Fitting a minibinder to a DUF4326 domain-containing protein

The surface that this minibinder covers on its target, a DUF4326 domain-containing protein, is made almost entirely of loops. It presents several arginines and a lysine, two adjacent glycines, and a nonpolar patch of methionine and tryptophan. The 87-residue binder meets it with two strands, a helix and nearby loops.

Target sequence: MPTTVVNLKGHRDDPDYADVVYVGRAMHRGGWHLEGSKLASPFRPGPDGTREEVVARYRAYLLARPDLLALLPGLRGRRLGCWCVPEPCHAQVIAELADNGP

Starting binder: MRRYKIRVKYIDKNGNEKEGYVVLLVSDYDPFFATLYLVLKDGTIVDEGEVPFENSKEKMVDTAKNILKDLGMTYLDVEFESEEDVN

Co-folded model of the target and the binder:
């Protein structure tokens, strides 16, 4: 089963999303109660470039972090939760590397 | 950059009635999130943070209600007021 990415918007209280692995930064406002992921992107579109540039920077960042890469096998076949898909998103990098390895 | 104002009236944790705005600021670069402020009419900032953003008046009102609930407050009235481009 491929590792996939889902957008959490509109699904705050949806039990079908209970097993989604959140991969973003901490989100404790607006009814959300999500702890930050170790895999959250440290880069923000705007200050750190365009969305495409930020995602490219995230790829390089993750590939340079053996401690984070070690987390990826546990994500294989899971649904990863983010806020941005179908637009470019760091979660897509995580899913790709989980399935295809470094 | 876009600024959305949601007018709020609520009872704070001390039982005092307050009036102000949930202000959502959304950049062109990252429109999936908003920077939020809960600001009283006198300009006092009660809370600030970040929320996921959907460009729907109904969703913004819901977000404002939940911001108040998360702070332990009881909303009395929550209503979309305005949106505008800011530079």
């Amino acid at each position: 089963m491929p590792t996939t990415v889902v957008n959490l918007k509109g699904h705050r209280d949806d039990p079908d999303y209970a097993d989604v692995v959140y991969v973003g930064r901490a989100m404790h406002r607006g009814g959300w109660h999500l702890e930050g992921s170790k895999l959250a992107s440290p880069f923000r579109p705007g200050p750190d470039g365009t969305r495409e540039e930020v995602v490219a920077r995230y790829r390089a960042y993750l590939l340079a972090r053996p401690d984070l890469l070690a987390l990826l096998p546990g994500l294989r076949g899971r649904r990863l939760g983010c806020w941005c898909v179908p637009e470019p998103c760091h979660a897509q990098v995580i899913a790709e590397l989980a399935d295809n390895g470094p | 950059m876009r600024r959305y104002k949601i007018r709020v009236k609520y009872i704070d944790k001390n039982g005092n009635e307050k009036e102000g705005y949930v202000v959502l600021l959304v950049s062109d670069y990252d429109p999936f999130f908003a920077t939020l402020y809960l600001v009283l009419k006198d300009g006092t900032i009660v809370d600030e943070g970040e929320v996921p953003f959907e460009n729907s008046k109904e969703k913004m009102v819901d977000t404002a209600k939940n911001i108040l609930k998360d702070l332990g407050m009881t909303y009395l009235d929550v209503e979309f007021e305005s949106e505008e481009d800011v530079n």

All structures here are computed rather than measured, so every effect on binding is a prediction. Each substitution is made in the binder and judged against the working design, the best sequence up to that point.

Problem: Does D70A sacrifice predicted binding strength?

Solution: Yes, strength is sacrificed. On the binder's helix, D70 hydrogen-bonds to the backbone of target G30 and G31. Alanine's methyl group cannot accept such bonds and finds no lasting contact, which probably explains the loss. D70 stays.

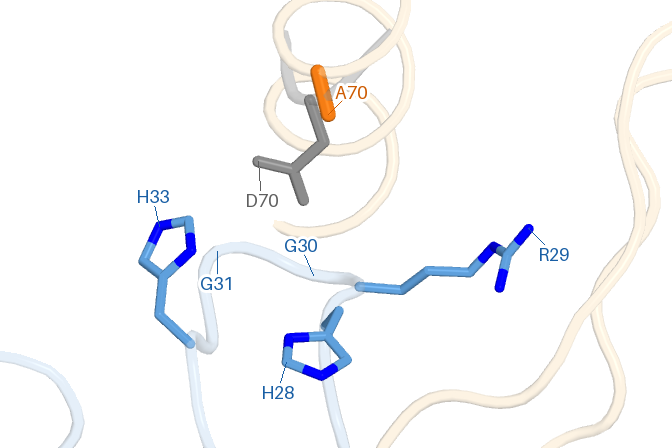
D70A with target H28, R29, G30, G31 and H33, showing the old side chain in gray, the new in orange and the target's residues in blue. Throughout, dashed lines are the polar contacts of just the one model drawn; the discussion ignores those that don't recur across predictions.

Problem: Gain, loss or no change in modeled binding from V51Y/D70E?

Solution: A large loss, and the pair is dropped. Binder V51, on a strand, rests against target R29, while D70 holds the neighboring glycines. With both enlarged, the binder cannot be placed reliably. Crowding is plausible, but neither substitution can be blamed alone.

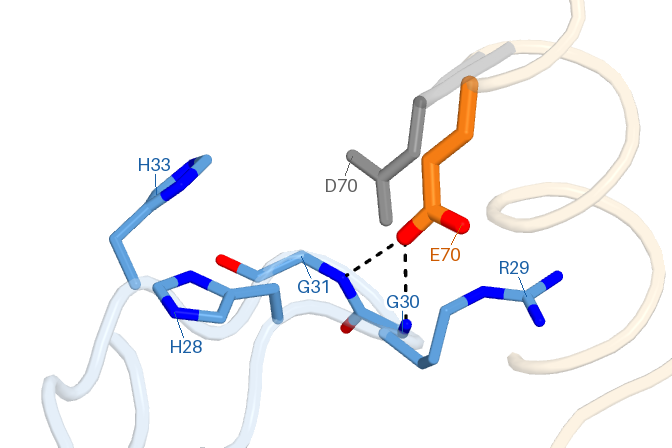
D70E with target H28, R29, G30, G31 and H33.

Problem: Which direction does predicted binding move with D62W?

Solution: Downward. The helix residue D62 forms a salt bridge with target R12, whereas tryptophan only lies against that arginine. Binder N66 gains a hydrogen bond to R12, apparently too little to replace the charge pair. D62 stays.

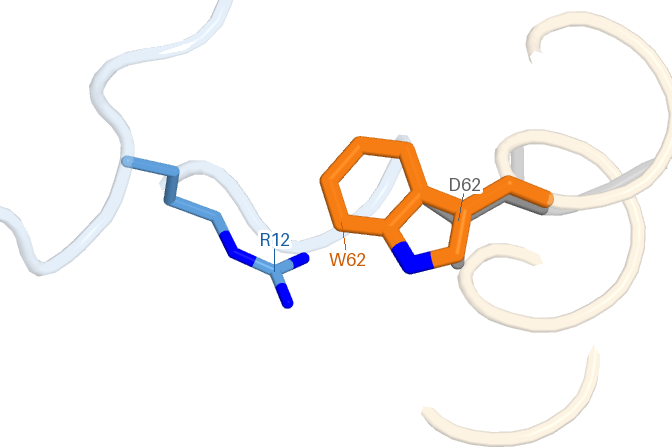
D62W with target R12.

Problem: Is D30L/D47G expected to sacrifice binding strength?

Solution: Yes, a great deal. In a binder loop, D30 touches target P45 and pairs with target R51, while D47, on a strand, pairs with target R29. Neither replacement is charged, and no dependable bound arrangement emerges. Losing the salt bridges is a likely cause, though their shares are unknown. Both aspartates stay.

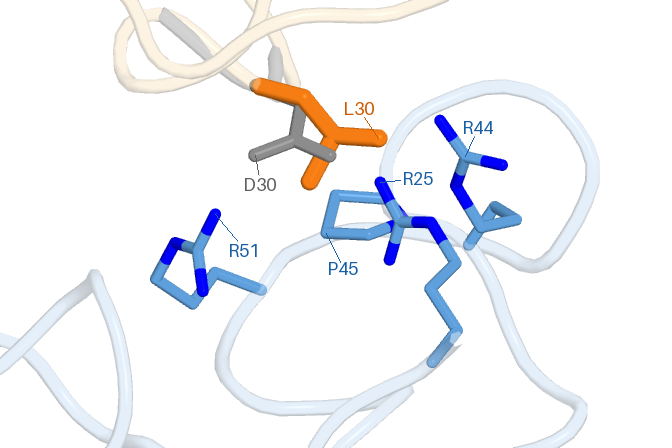
D30L laid onto the earlier design's pose, with target R25, R44, P45 and R51.

Problem: Gain, loss or no change in predicted binding from D30M/E50W/N66E?

Solution: A large loss, so the design is set aside. It removes the salt bridges from binder D30 to target R51 and from binder E50 to target R25 and R44, and puts a charge where N66 touches the target's glycine pair. The new contacts are too uncertain to read, but stripping arginines of acidic partners again looks costly.

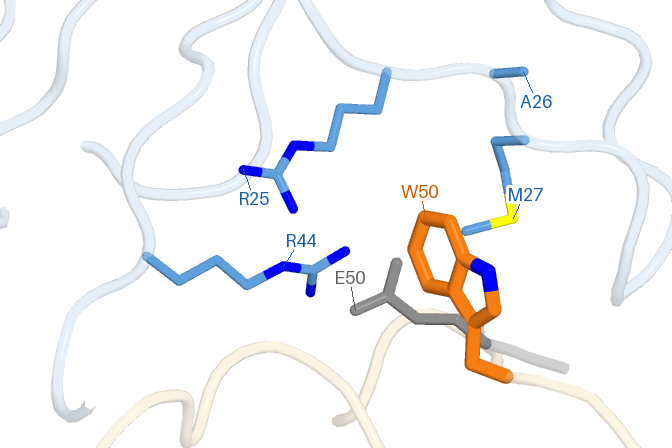
E50W with target R25, A26, M27 and R44.

Problem: Which direction does computed binding move with E48Y?

Solution: Sharply downward. The strand residue E48 bonds to target R29 through its own backbone. Tyrosine leans on R29 and bonds to the backbone of target G30, but binder L36 and D47 lose their hold on R29, and binder F33 leaves target R25. The ring seems to disturb more than it adds, and E48 stays.

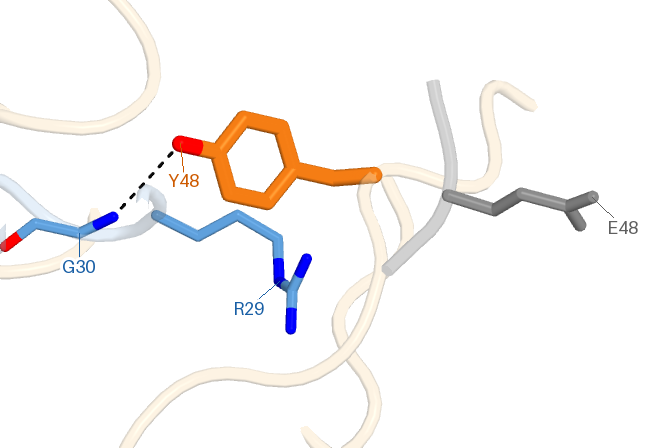
E48Y with target R29 and G30.

Problem: Does F32N sacrifice modeled binding strength?

Solution: No, strength improves. The loop residue F32 touches target K9, R51, C84 and E87 and bonds to K9 through its backbone. Asparagine hydrogen-bonds to K9 and settles against it and target W83. A small polar side chain may suit these charged surroundings better than a phenyl ring. F32N enters the working design.

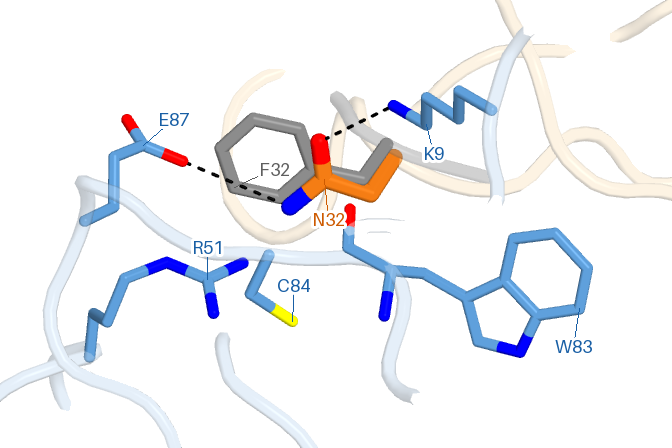
F32N with target K9, R51, W83, C84 and E87.

Problem: Gain, loss or no change in predicted binding from Y29W/F33D/I67Q?

Solution: Loss, and none is kept. Binder W29 adds target P45 to its contact with G46, and Q67 reaches target R29 and bonds to the G30 backbone. Position 33, however, trades packing against target R25, M27 and W83 for a salt bridge to R44. Binder D62 also loses its bridge to target R12, and L36 parts from R29, while E50 picks up M27. The losses may outweigh the additions, but no single cause is isolated.

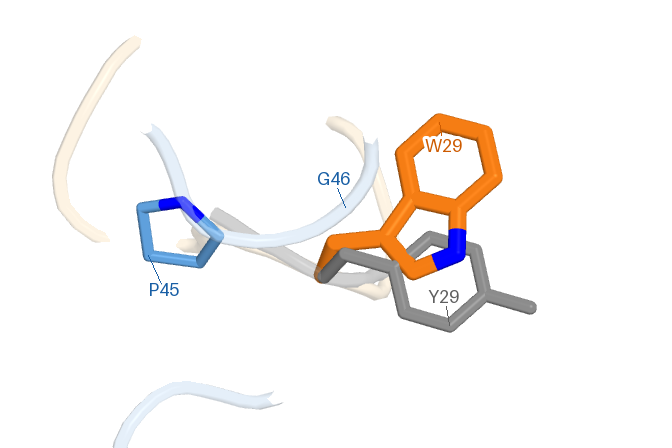
Y29W with target P45 and G46.

Problem: Which direction does modeled binding move with D47Q/V51I/P52F?

Solution: Far downward, with no trustworthy placement, so the design is discarded. Binder D47 and V51 both engage target R29, and P52 nestles against target M27, W32 and W83. The lost charge or the added bulk could each upset this strand.

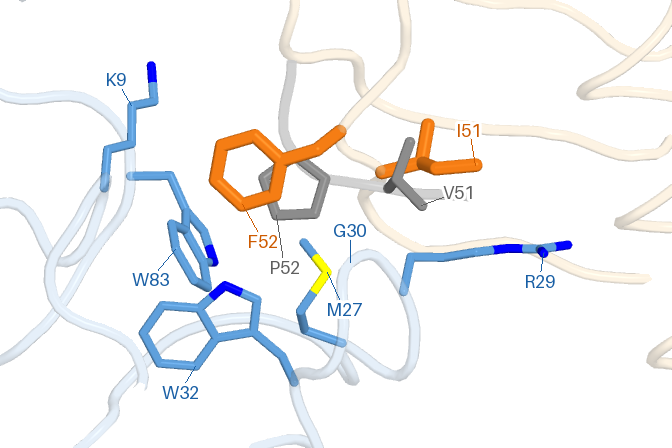
P52F and V51I with target K9, M27, R29, G30, W32 and W83.

Problem: Does Y29H/N66M/D70N sacrifice predicted binding strength?

Solution: No, strength is roughly preserved. Binder H29 still touches target G46. N70 gives up the bonds to target G30 and G31 and only grazes H28, while M66 keeps its contact with both glycines and adds target R12. That addition may offset the lost bonds. The working design is unchanged.

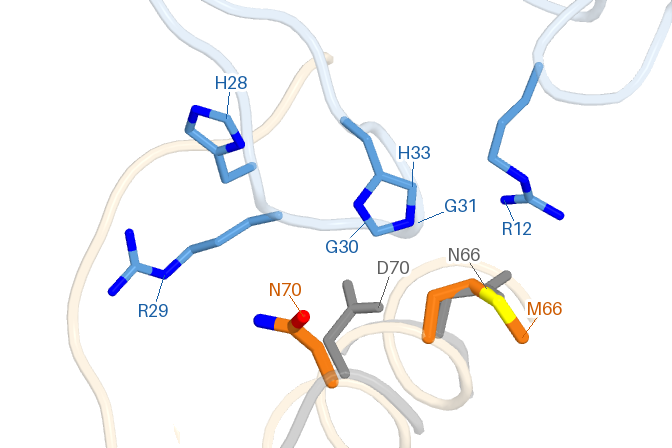
N66M and D70N with target R12, H28, R29, G30, G31 and H33.

Problem: Gain, loss or no change in computed binding from V51T/N66Q/I67T?

Solution: Gain. Binder T51 keeps valine's contact with target R29 and adds a hydrogen bond to its backbone. T67 bonds to the backbone of target G30, which isoleucine only brushes, and Q66 reaches target R12 as well as the glycines. Elsewhere, binder E50 gains target M27, while L36 and E48 let go of R29. Small hydroxyl-bearing side chains plausibly suit this loop's backbone, but the credit belongs to the group, and all three are carried forward.

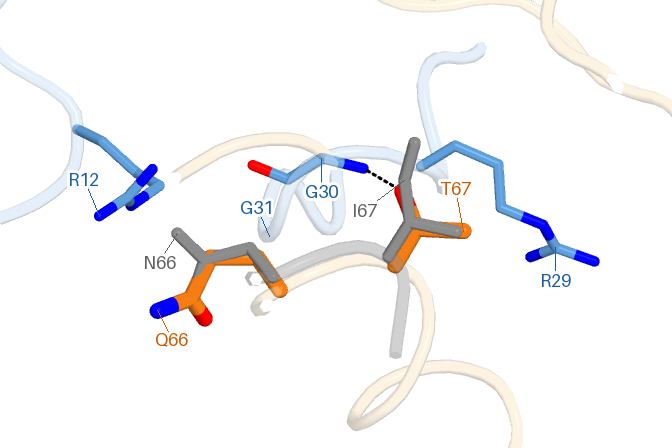
N66Q and I67T with target R12, R29, G30 and G31.

Problem: Which direction does predicted binding move with E48K?

Solution: Nowhere; it stays about flat. Binder E48 now has no persistent target contact, and neither does lysine, which probably explains why reversing the charge is tolerated. E48 stays.

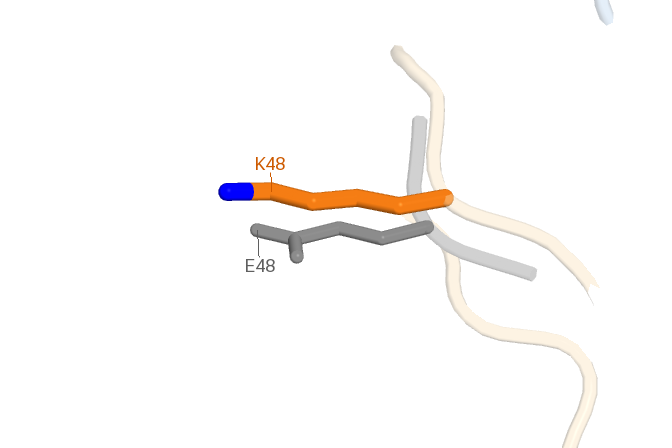
E48K, with no target residue near enough to draw.

Problem: Does F53Y sacrifice computed binding strength?

Solution: No, strength is essentially preserved. This loop position bonds to target K9 through its backbone, which tyrosine supplies equally well. The extra hydroxyl finds no target partner, and F53 stays.

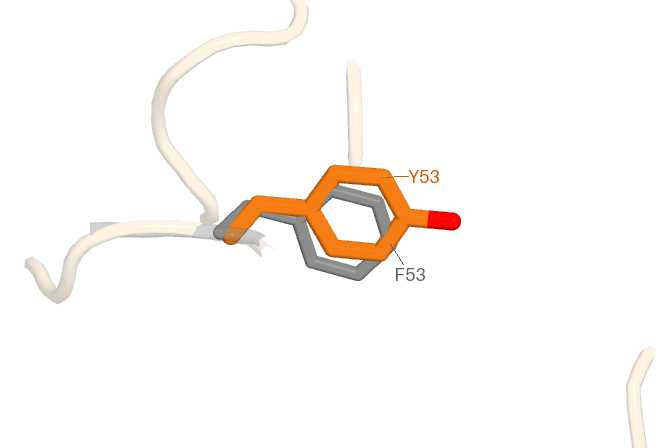
F53Y, with no target residue near enough to draw.

Problem: Gain, loss or no change in modeled binding from F33L?

Solution: No appreciable change, so F33 stays. Leucine keeps the contact with target W83 but loses R25 and M27, and binder N32 loses a contact with target C84. Nonpolar packing against W83 may be enough at this strand position.

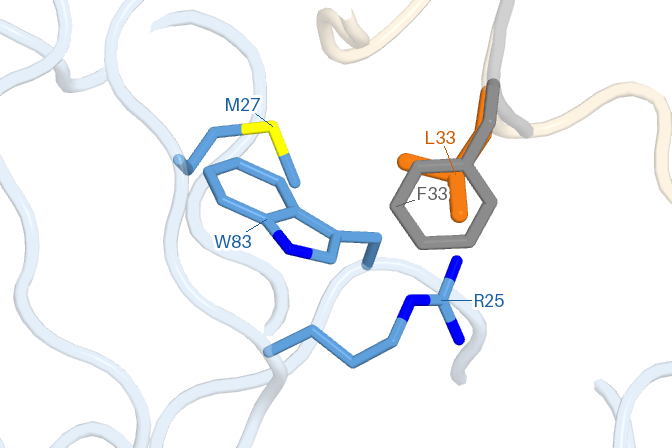
F33L with target R25, M27 and W83.

Problem: Which direction does predicted binding move with V22I/G49A?

Solution: Upward. Binder G49 scarcely reaches target R29, whereas alanine's methyl rests against it. Binder T67, D70 and L71 also close around that arginine as T51 stops packing against it. A snugger fit is a likely reason, although position 22, which has no steady contact before or after, could help through the fold. Both substitutions join the working design.

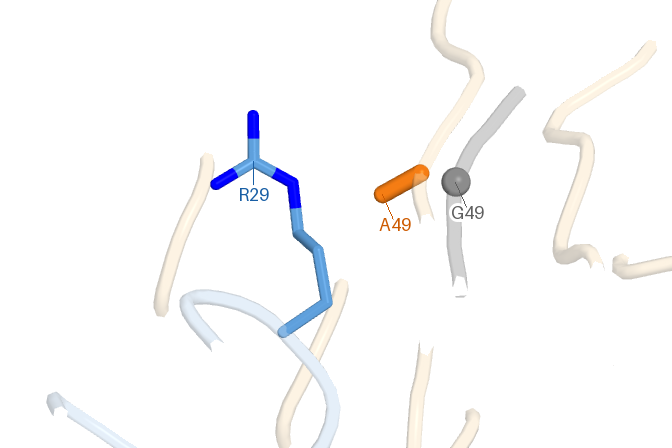
G49A with target R29.

Problem: Does Y29W/D70H sacrifice predicted binding strength?

Solution: Yes, and the pair is dropped. Binder W29 spreads from target G46 to P45 and T50, and binder T63 gains target G30. H70 still touches target R29 and now bonds to it, but the bonds to the G30 and G31 backbone disappear, and binder L71 leaves R29. This echoes D70A, though W29 may share the blame.

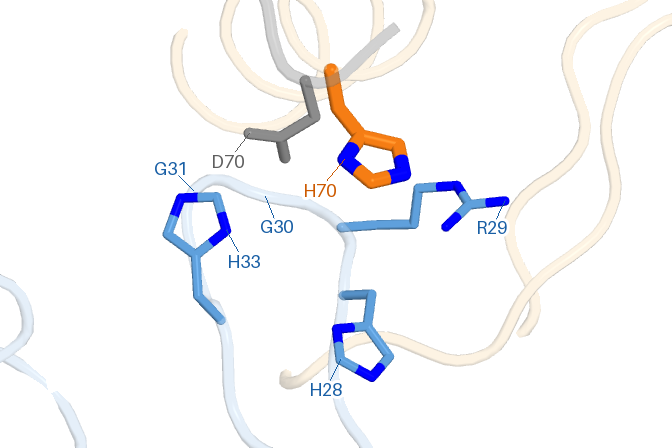
D70H with target H28, R29, G30, G31 and H33.

Problem: Gain, loss or no change in computed binding from N32P?

Solution: A large loss. Proline keeps asparagine's contact with target W83 but neither touches nor bonds to target K9. It lacks a polar side chain and restricts the backbone, so it may also bend the binder's loop unfavorably. N32 stays.

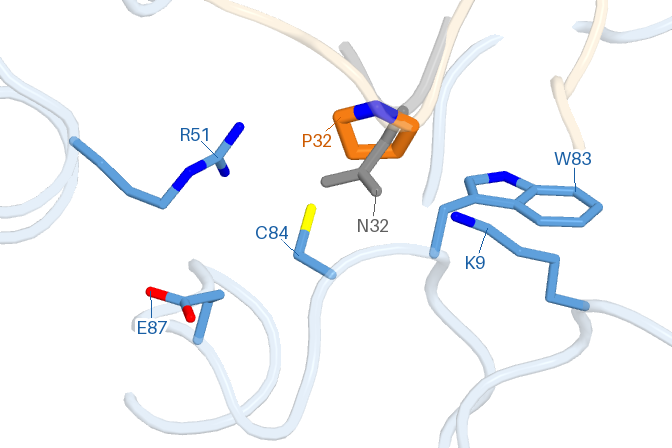
N32P with target K9, R51, W83, C84 and E87.

The best design overall carries V22I/F32N/G49A/V51T/N66Q/I67T. It is predicted to bind far better than the starting binder, and its interface is modeled with confidence.

Final binder: MRRYKIRVKYIDKNGNEKEGYIVLLVSDYDPNFATLYLVLKDGTIVDEAETPFENSKEKMVDTAKQTLKDLGMTYLDVEFESEEDVN

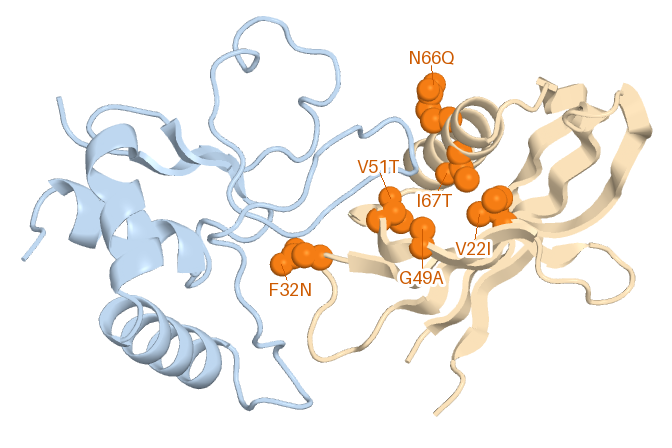
The whole final complex, with the target pale blue, the binder pale orange and side chains that differ from the start as orange spheres.

The predictions favor a binder that gives the target's arginines acidic partners: D30 for target R51, D47 for R29, E50 for R25 and R44, and D62 for R12. Around target R29, G30 and G31, they favor compact side chains, with binder A49 against the arginine and T51, T67 and D70 bonding to the loop's backbone, flanked by Q66 and L71. Binder P52 and either phenylalanine or leucine at 33 cover the nonpolar patch around target W83, while asparagine at 32 holds target K9.

The predictions disfavor proline at binder position 32, tyrosine at 48, removing the paired acids, and giving up the backbone bonds of D70 without compensation. Large aromatic rings can add contacts here, but designs that gain them while losing salt bridges or backbone hydrogen bonds are predicted to bind worse.